# Changing a minibinder against a HIT domain protein, step by step

The target was a HIT domain-containing protein from a Candidatus Saccharibacteria bacterium, and the binder was a 65-residue minibinder. Every structure and binding outcome described here was predicted by computation, and none was measured.

Target sequence: METKNDGQDVVVLETQYWRASLVSDQRSLGRMFVTLLEHKESLSELNEAEFRDLLFVTKSLEGSLRETYQPTHFNWSCLMNNAVRDCQPTHVHWHLHPRYDREVIVNGETFIDGNDDKIPHHASPETLEIIRSDLVNNIPEDI

Starting design: QELSEKVEKAFRQAIAILRAMRENGPDGGEQARVIAKARYEDLTPEEREEHDRLLAEALAKAEQQ

Folding the sequences together gives this model.
């Protein structure tokens, strides 16, 4: 599968219902969107299969992140505010933000969790590919 | 002759699919298929060839019992 080389979206995992992609702004190392493939505007529209599959996705992504980078915790949020502000249809997607109490170095880039800092960290396309590959390699096999 | 870690992990996942199908029928292993697809796509063409060769060998051995 071909990924975008500009570092915007890089797919880590895609199921029948969800796509997990790294975003180029890695101010929180491993930051991903987990996007529902079928267009639905709110969580209450999801069916049981979509939620059950989300459990598999969360176990896969969190397990891989724990193995690869040892975050302290994970923040998940389902935010629609930008679409509403921009007068666009909402669409169900999760923000996954792993959080850290230490620096992590990937491909020579240093990632610092900037909880007191709002400056983006756009990882290079090469670094994003390395992050993607490492996360794929570390997905737990016994989910 | 020595496997890369990526090829070995992708191969193990392919075997997990076969095991799940045997236990749960032809639709078994949906989660294993998702992981296997991701890992196989992470391989270079050369690694994919090695993966495919290993899988073929494993299938041949399974037929021998």
């Amino acid at each position: 599968m071909e990924t975008k080389n500009d570092g915007q979206d890089v797919v880590v995992l895609e199921t029948q219902y969800w796509r997990a992609s790294l975003v180029s702004d890695q101010r929180s190392l491993g930051r991903m969107f987990v996007t529902l493939l079928e267009h639905k505007e709110s969580l209450s529209e999801l069916n049981e299969a979509e939620f059950r599959d989300l459990l598999f996705v969360t176990k896969s992504l969190e397990g891989s992140l724990r193995e690869t980078y040892q975050p302290t915790h994970f923040n998940w949020s389902c935010l629609m505010n930008n679409a509403v502000r921009d007068c666009q249809p909402t669409h169900v997607h999760w923000h996954l933000h792993p959080r850290y109490d230490r620096e992590v170095i990937v491909n020579g880039e240093t990632f610092i969790d900037g909880n007191d800092d709002k400056i983006p960290h756009h990882a290079s396309p090469e670094t994003l590919e390395i992050i993607r590959s490492d996360l794929v390699n570390n997905i737990p096999e016994d989910i | 002759q020595e496997l890369s870690e990526k090829v070995e992990k992708a191969f193990r996942q392919a075997i997990a699919i076969l095991r799940a199908m045997r236990e749960n029928g032809p639709d078994g292993g949906e989660q294993a298929r998702v992981i296997a697809k991701a890992r196989y796509e992470d391989l270079t063409p050369e690694e994919r060839e090695e993966h495919d060769r290993l899988l073929a060998e494993a299938l041949a051995k399974a037929e021998q019992q």

The starting design met the target with two helices. On the first, Lys6 hydrogen-bonded to target Ser133, Lys9 lay against target Asn137 and bonded to its backbone, and Arg12 formed a salt bridge with target Glu141.

On the second, Gln31, Val34 and Ile35 gathered around target Phe56, in a largely nonpolar patch that included Leu13, Thr15 and Ile139. Binder Arg39 hydrogen-bonded to the backbone of target Val136, Asn137 and Ile139, where a helix gives way to a loop. Binder Asp42 sat against that target helix.

Each step changed the parent sequence, meaning the best design up to that point.

Step 1. The Asp42Ser variant was compared with the parent sequence, and its predicted binding was judged worse. Aspartate had paired with target Arg132 and both touched and hydrogen-bonded to Ser133, despite the like charge of nearby Glu129. With serine, the binder could not be placed reliably, perhaps because so small a side chain covered too little of the target helix.

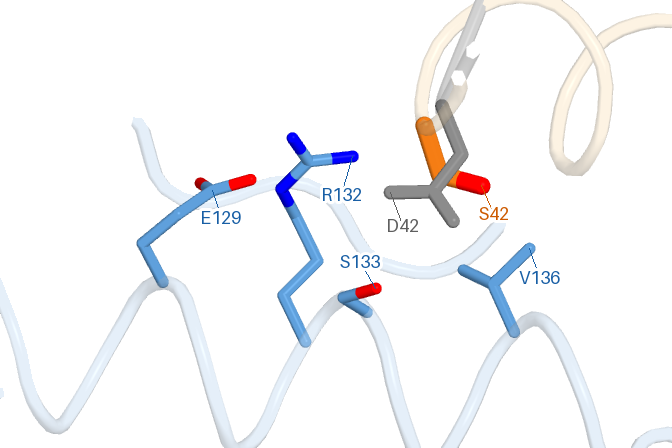
Asp42Ser, with the old side chain in gray, the new one in orange, and target Glu129, Arg132, Ser133 and Val136 in blue. The close-ups each come from a single predicted structure, whose polar contacts are dashed; the text counts only contacts that most of the models share.

Step 2. When Ala38Ser was assessed, the variant was predicted to bind less strongly than its parent. Alanine, on the second helix, had only grazed target Val12, Leu13 and Val136, and serine left the binding mode uncertain. A hydroxyl may have been costly among these nonpolar side chains.

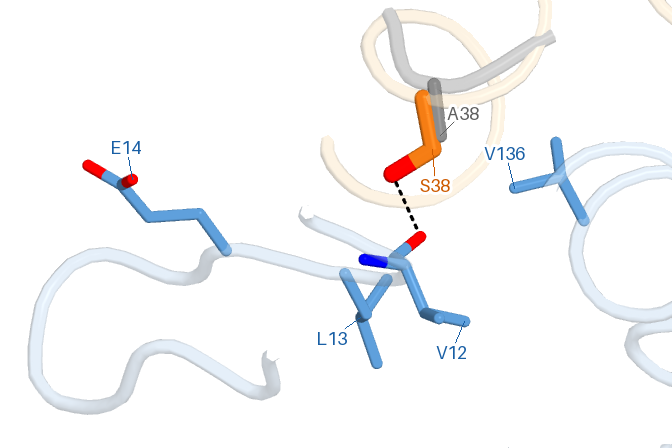
Ala38Ser beside target Val12, Leu13, Glu14 and Val136.

Step 3. In the model, Lys6Ile, Lys9His and Val34Ala together appeared to leave the binder far worse at binding. The lysines had bonded to target Ser133 and Asn137, and the valine had covered target Leu13, Thr15 and Phe56. No dependable complex emerged, and with both helices altered, no single change could be blamed.

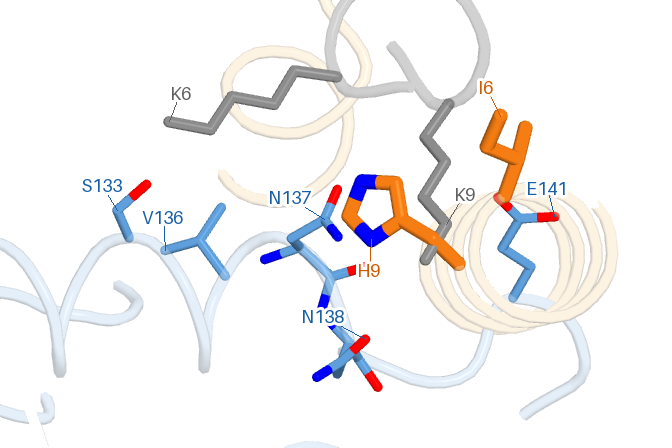
Lys9His and Lys6Ile, overlaid on the parent's pose near target Ser133, Asn137 and Asn138.

Step 4. Under Arg39Lys, the computed affinity moved sharply upward. Lysine kept the hydrogen bonds to the backbone of target Val136, Asn137 and Ile139, while giving up arginine's packing against Val136 and its salt bridge with Glu141. Elsewhere, binder Gln13 gained contact with target Glu141 and a bond to the backbone of target Asp142, and the backbone of binder Ala32 also bonded to Asp142. Carbonyls at the end of a helix lack their usual partners, and lysine's compact ammonium group may have fitted among them better, letting the neighboring loop settle. This variant became the parent sequence.

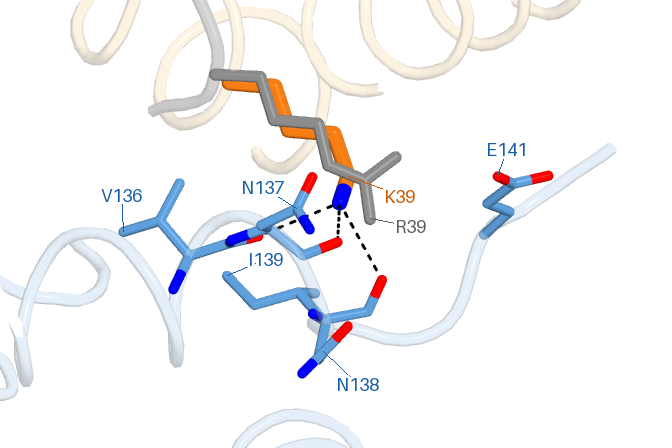
Arg39Lys with target Val136, Asn137, Ile139 and Glu141.

Step 5. Lys9Pro was predicted to be highly detrimental to binding relative to the new parent. Lys9 had rested on target Asn137, bonding to its backbone and now also to target Asn138. Proline cannot donate those bonds and tends to disrupt helices, either of which could explain why no convincing complex formed.

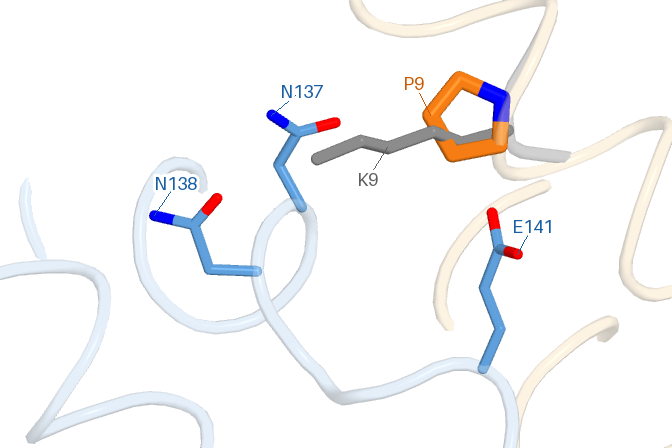
Lys9Pro near target Asn137, Asn138 and Glu141.

Step 6. Glu5Tyr, Gln31Met and Lys39Ile together made modelled binding much weaker. In the parent, Glu5 had bonded to target Asn137, Gln31 had touched target Phe56, and Lys39 had capped the target helix. The variant had no trustworthy placement. Isoleucine's inability to supply that cap was a plausible cause, though it was not tested alone.

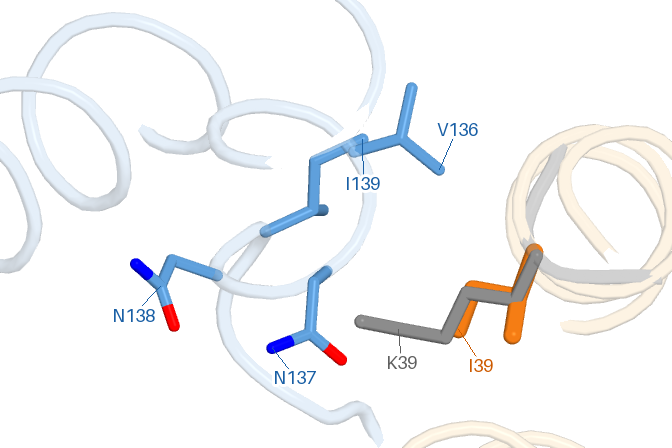
Lys39Ile, overlaid on the parent's pose beside target Val136, Asn137, Asn138 and Ile139.

Step 7. The Gln13Arg variant was weighed against the parent, and its predicted binding was far worse. Arginine still lay against target Glu141, but its hydrogen bond went to the backbone of that residue instead of Asp142. Binder Ala32 also lost its bond to target Asp142. The fit to this acidic loop apparently mattered more than added positive charge.

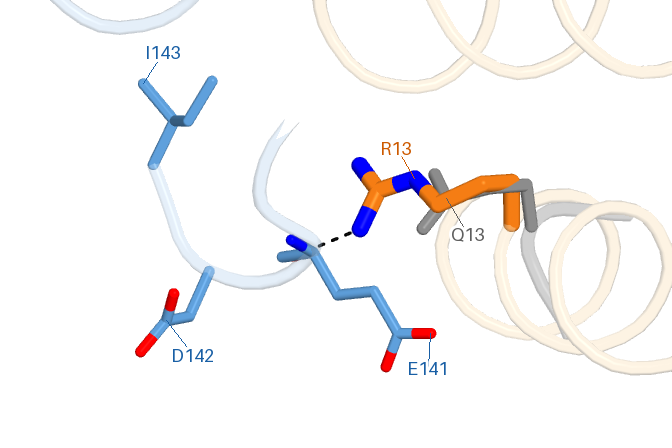
Gln13Arg with target Glu141, Asp142 and Ile143.

Step 8. Assessed for binding, the Lys9Gln variant was expected to hold the target far less strongly than the parent did. Lysine's contacts with target Asn137 and Asn138 gave way to an unresolved binding mode. Since glutamine suits helices, this suggested that lysine's charge or reach mattered, beyond any backbone damage done by proline.

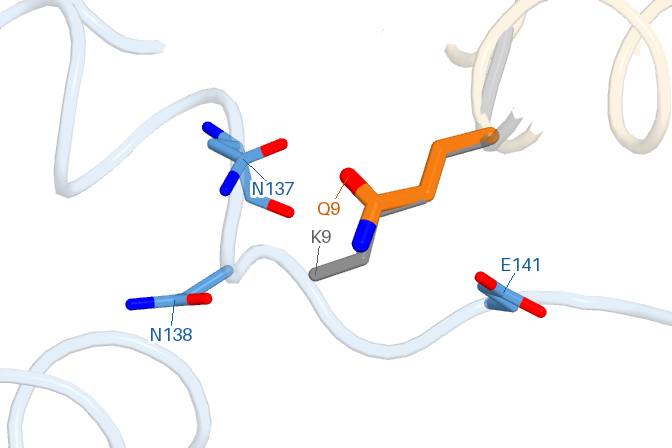
Lys9Gln, overlaid on the parent's pose near target Asn137, Asn138 and Glu141.

Step 9. As modelled, Gln13Lys, Lys39Phe and Tyr40Arg left the binder much worse at binding. Gln13 had held target Glu141 and Asp142, and Lys39 the end of the target helix, whereas Tyr40 had made no lasting contact. The variant found no clear position. Phenylalanine cannot replace lysine's hydrogen bonds, but its share of the loss was unknown.

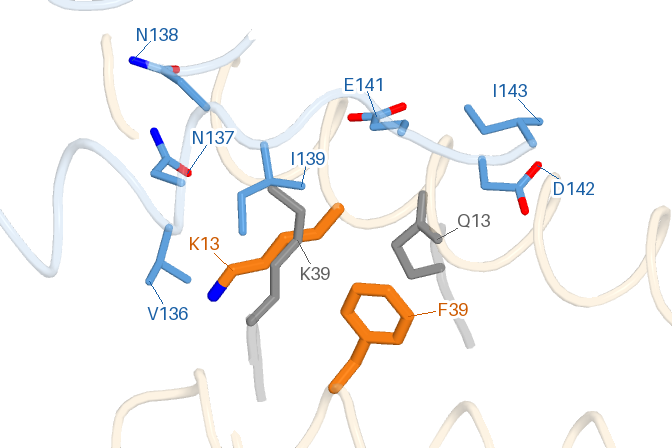
Lys39Phe and Gln13Lys, overlaid on the parent's pose by target Val136, Asn137, Ile139, Glu141 and Asp142.

Step 10. Under Lys9Tyr, Arg12Met and Asp42Gly, predicted affinity fell steeply. The replaced side chains had supplied hydrogen bonds to target Ser133, Asn137 and Asn138 and salt bridges to target Glu141 and Arg132. No reliable complex was obtained, and the three effects could not be separated.

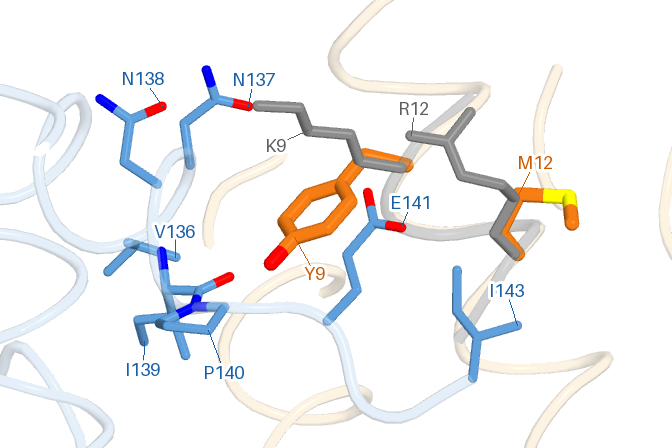
Lys9Tyr and Arg12Met, overlaid on the parent's pose near target Asn137, Asn138 and Glu141.

Step 11. Ile35Glu was computed to be severely detrimental to binding. Isoleucine had nestled against target Phe56, Ile139 and Asp142, whereas the glutamate variant had no settled placement. A carboxylate was probably ill suited to a site between two hydrophobic residues and another acid.

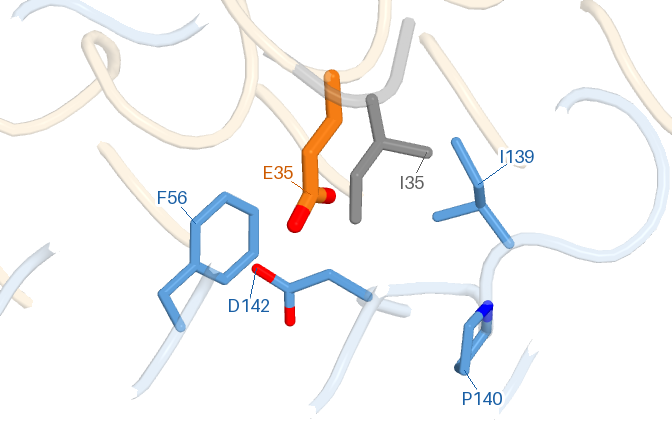
Ile35Glu, overlaid on the parent's pose among target Phe56, Ile139, Pro140 and Asp142.

Step 12. Ala16Val made predicted binding essentially no different. Alanine had brushed target Asp142 and Ile143, and valine brushed Glu141 instead. Binder Lys9 lost its bond to the target Asn137 backbone, and binder Gln13 and Ala32 lost theirs to target Asp142. In possible compensation, Gln13 bonded to the target Glu141 backbone and binder Lys39 pressed against target Val136 and Ile139. The change was not kept.

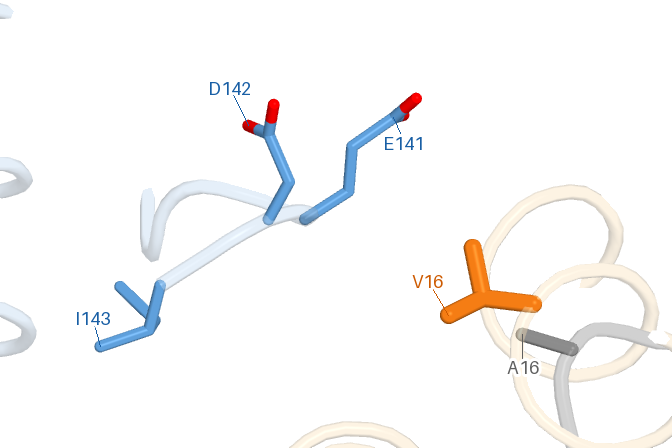
Ala16Val beside target Glu141, Asp142 and Ile143.

Step 13. The variant carrying Glu5Gln, Arg19Lys and Val34Tyr was set against the parent, and its computed binding was worse. Binder position 5 kept its bond to target Asn137, and position 19 still made no steady contact. Tyr34 retained target Thr15 and Phe56 but exchanged Leu13 for Gln16. The ring may have been too bulky for valine's site, although the other changes could have contributed.

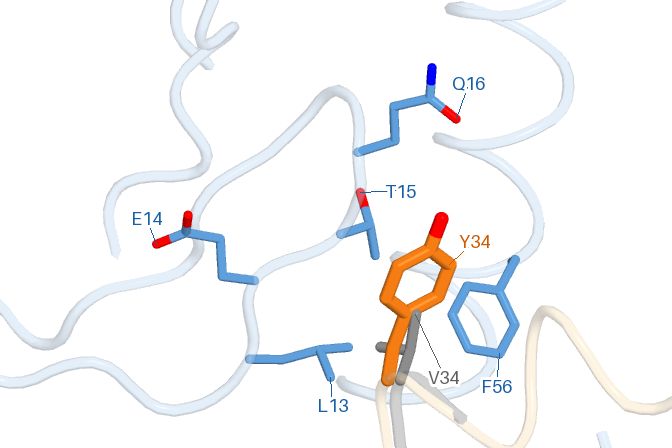
Val34Tyr with target Leu13, Thr15, Gln16 and Phe56.

Step 14. When Arg12Met was assessed alone, the variant was predicted to bind far less strongly than the parent. The salt bridge with target Glu141 dwindled to a glancing contact, and the binder shifted. Binder Lys9 lost its bond to the target Asn137 backbone, and binder Gln13 and Ala32 lost theirs to target Asp142. The charge pair thus seemed to help position the binder.

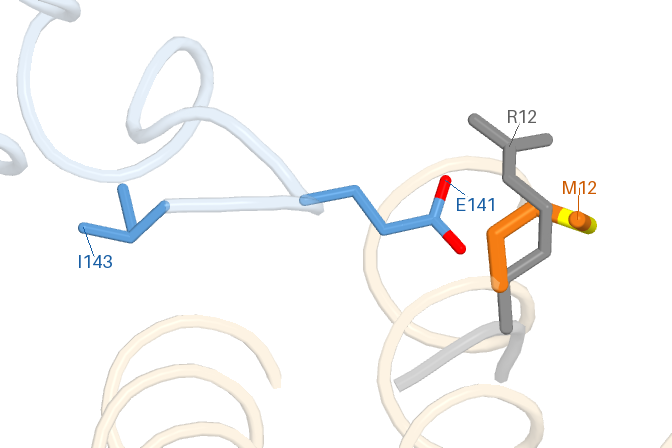
Arg12Met near target Glu141 and Ile143.

Step 15. In the model, Glu5Asp, Gln31Arg and Asp42Ile appeared to leave the binder better at binding. Asp5 kept the bond to target Asn137, and Arg31 stayed against target Phe56. Ile42 lay across target Ser133, Val136 and Asn137, giving up the Arg132 salt bridge and Ser133 hydrogen bond but removing a like charge near Glu129.

Binder Lys6 gained packing against target Asn137, and binder Lys39 against Val136 and Asn137. Hydrogen bonds were lost from binder Lys9, Ala32 and Lys39 to target Asn137, Asp142 and Val136, respectively. Closer packing along the target helix may have outweighed those losses, though this step credited no single change. All three were carried into the parent sequence.

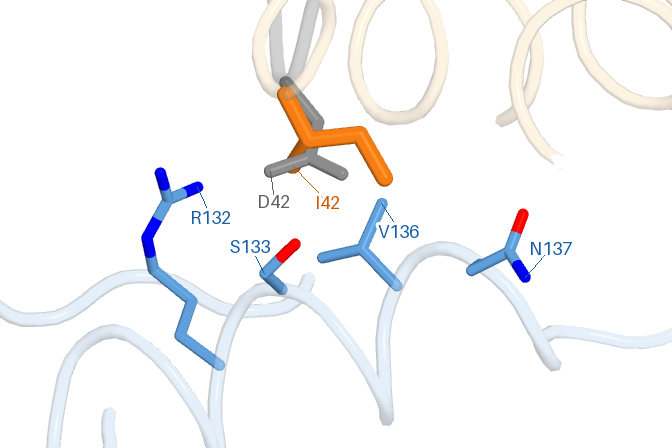
Asp42Ile with target Arg132, Ser133, Val136 and Asn137.

Step 16. Under Arg31Gln, the expected affinity moved far downward. Restoring glutamine left no credible complex, so arginine mattered in the presence of Asp5 and Ile42. Both residues had touched target Phe56 in earlier designs, and the contacts did not explain the difference.

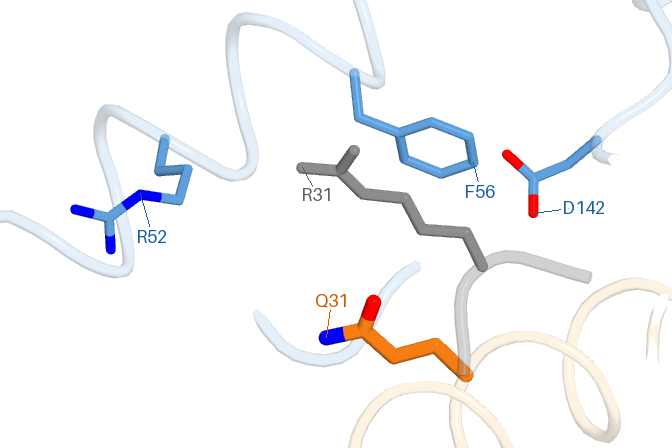
Arg31Gln, overlaid on the parent's pose near target Arg52, Phe56 and Asp142.

Step 17. Relative to the parent, Arg31Glu was predicted to be very harmful to binding. Arginine had rested on target Phe56, and with glutamate the binder's placement became uncertain. Together with the glutamine result, this suggested that positive charge helped here, perhaps through attraction to the aromatic ring or the target's acidic tail.

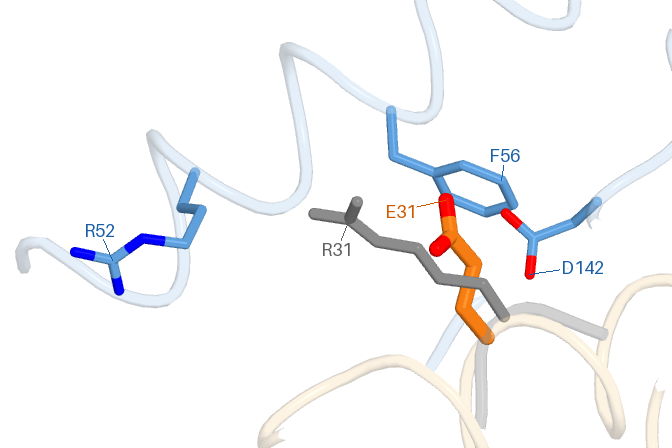
Arg31Glu, overlaid on the parent's pose near target Arg52, Phe56 and Asp142.

Step 18. Lys39Trp made computed binding far weaker. Lysine had fitted against target Val136, Asn137 and Ile139, bonding to the backbone of the latter two. Tryptophan gave no well-defined complex, probably because its large, neutral ring could not reproduce that cap.

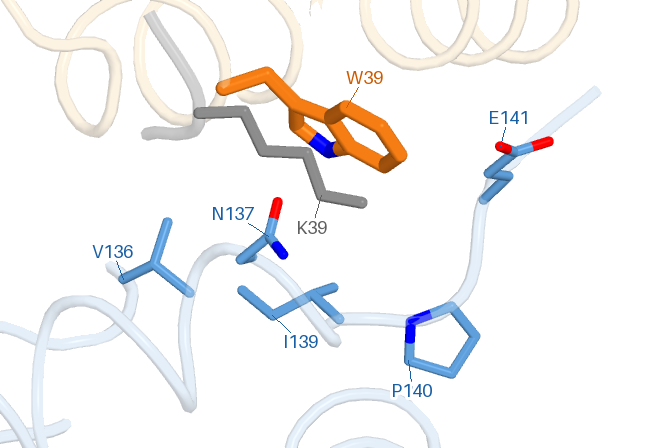
Lys39Trp, overlaid on the parent's pose beside target Val136, Asn137, Ile139 and Glu141.

The best design overall came from step 15. It carried Glu5Asp, Gln31Arg, Arg39Lys and Asp42Ile, had a confidently modelled interface, and was predicted to bind far better than the starting design.

Final design: QELSDKVEKAFRQAIAILRAMRENGPDGGERARVIAKAKYEILTPEEREEHDRLLAEALAKAEQQ

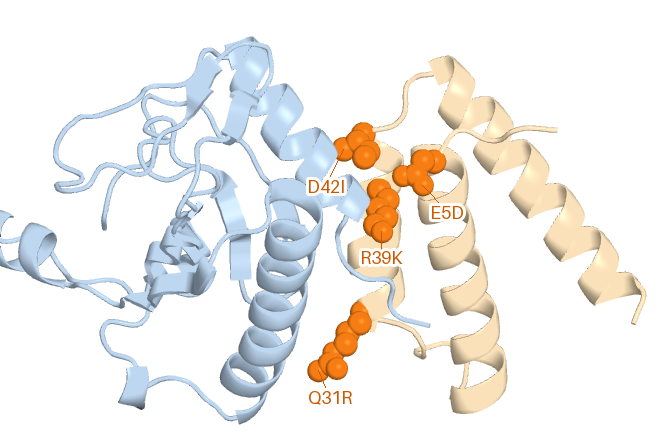
The final complex, with the target in pale blue, the binder in pale orange, and side chains that differ from the start as orange spheres.

Against this target, the predictions favored a lysine at binder position 39, donating hydrogen bonds to the backbone around target Asn137 and Ile139. Arginine and tryptophan both fared far worse there. On the binder's first helix, they favored Lys9 against target Asn137 and Asn138, Arg12 paired with target Glu141, and Gln13 bonded to the target Asp142 backbone. Binder position 16 accepted either alanine or valine.

Around target Phe56, they favored branched nonpolar side chains at binder positions 34 and 35, with alanine nearby at 38. Binder Arg31 on that ring and Ile42 along the target helix were favored in combination with Asp5. The predictions argued against acids at binder positions 31 and 35, serine at 38 or 42, arginine at 13, and removal of the positive side chains at 9, 12 and 39.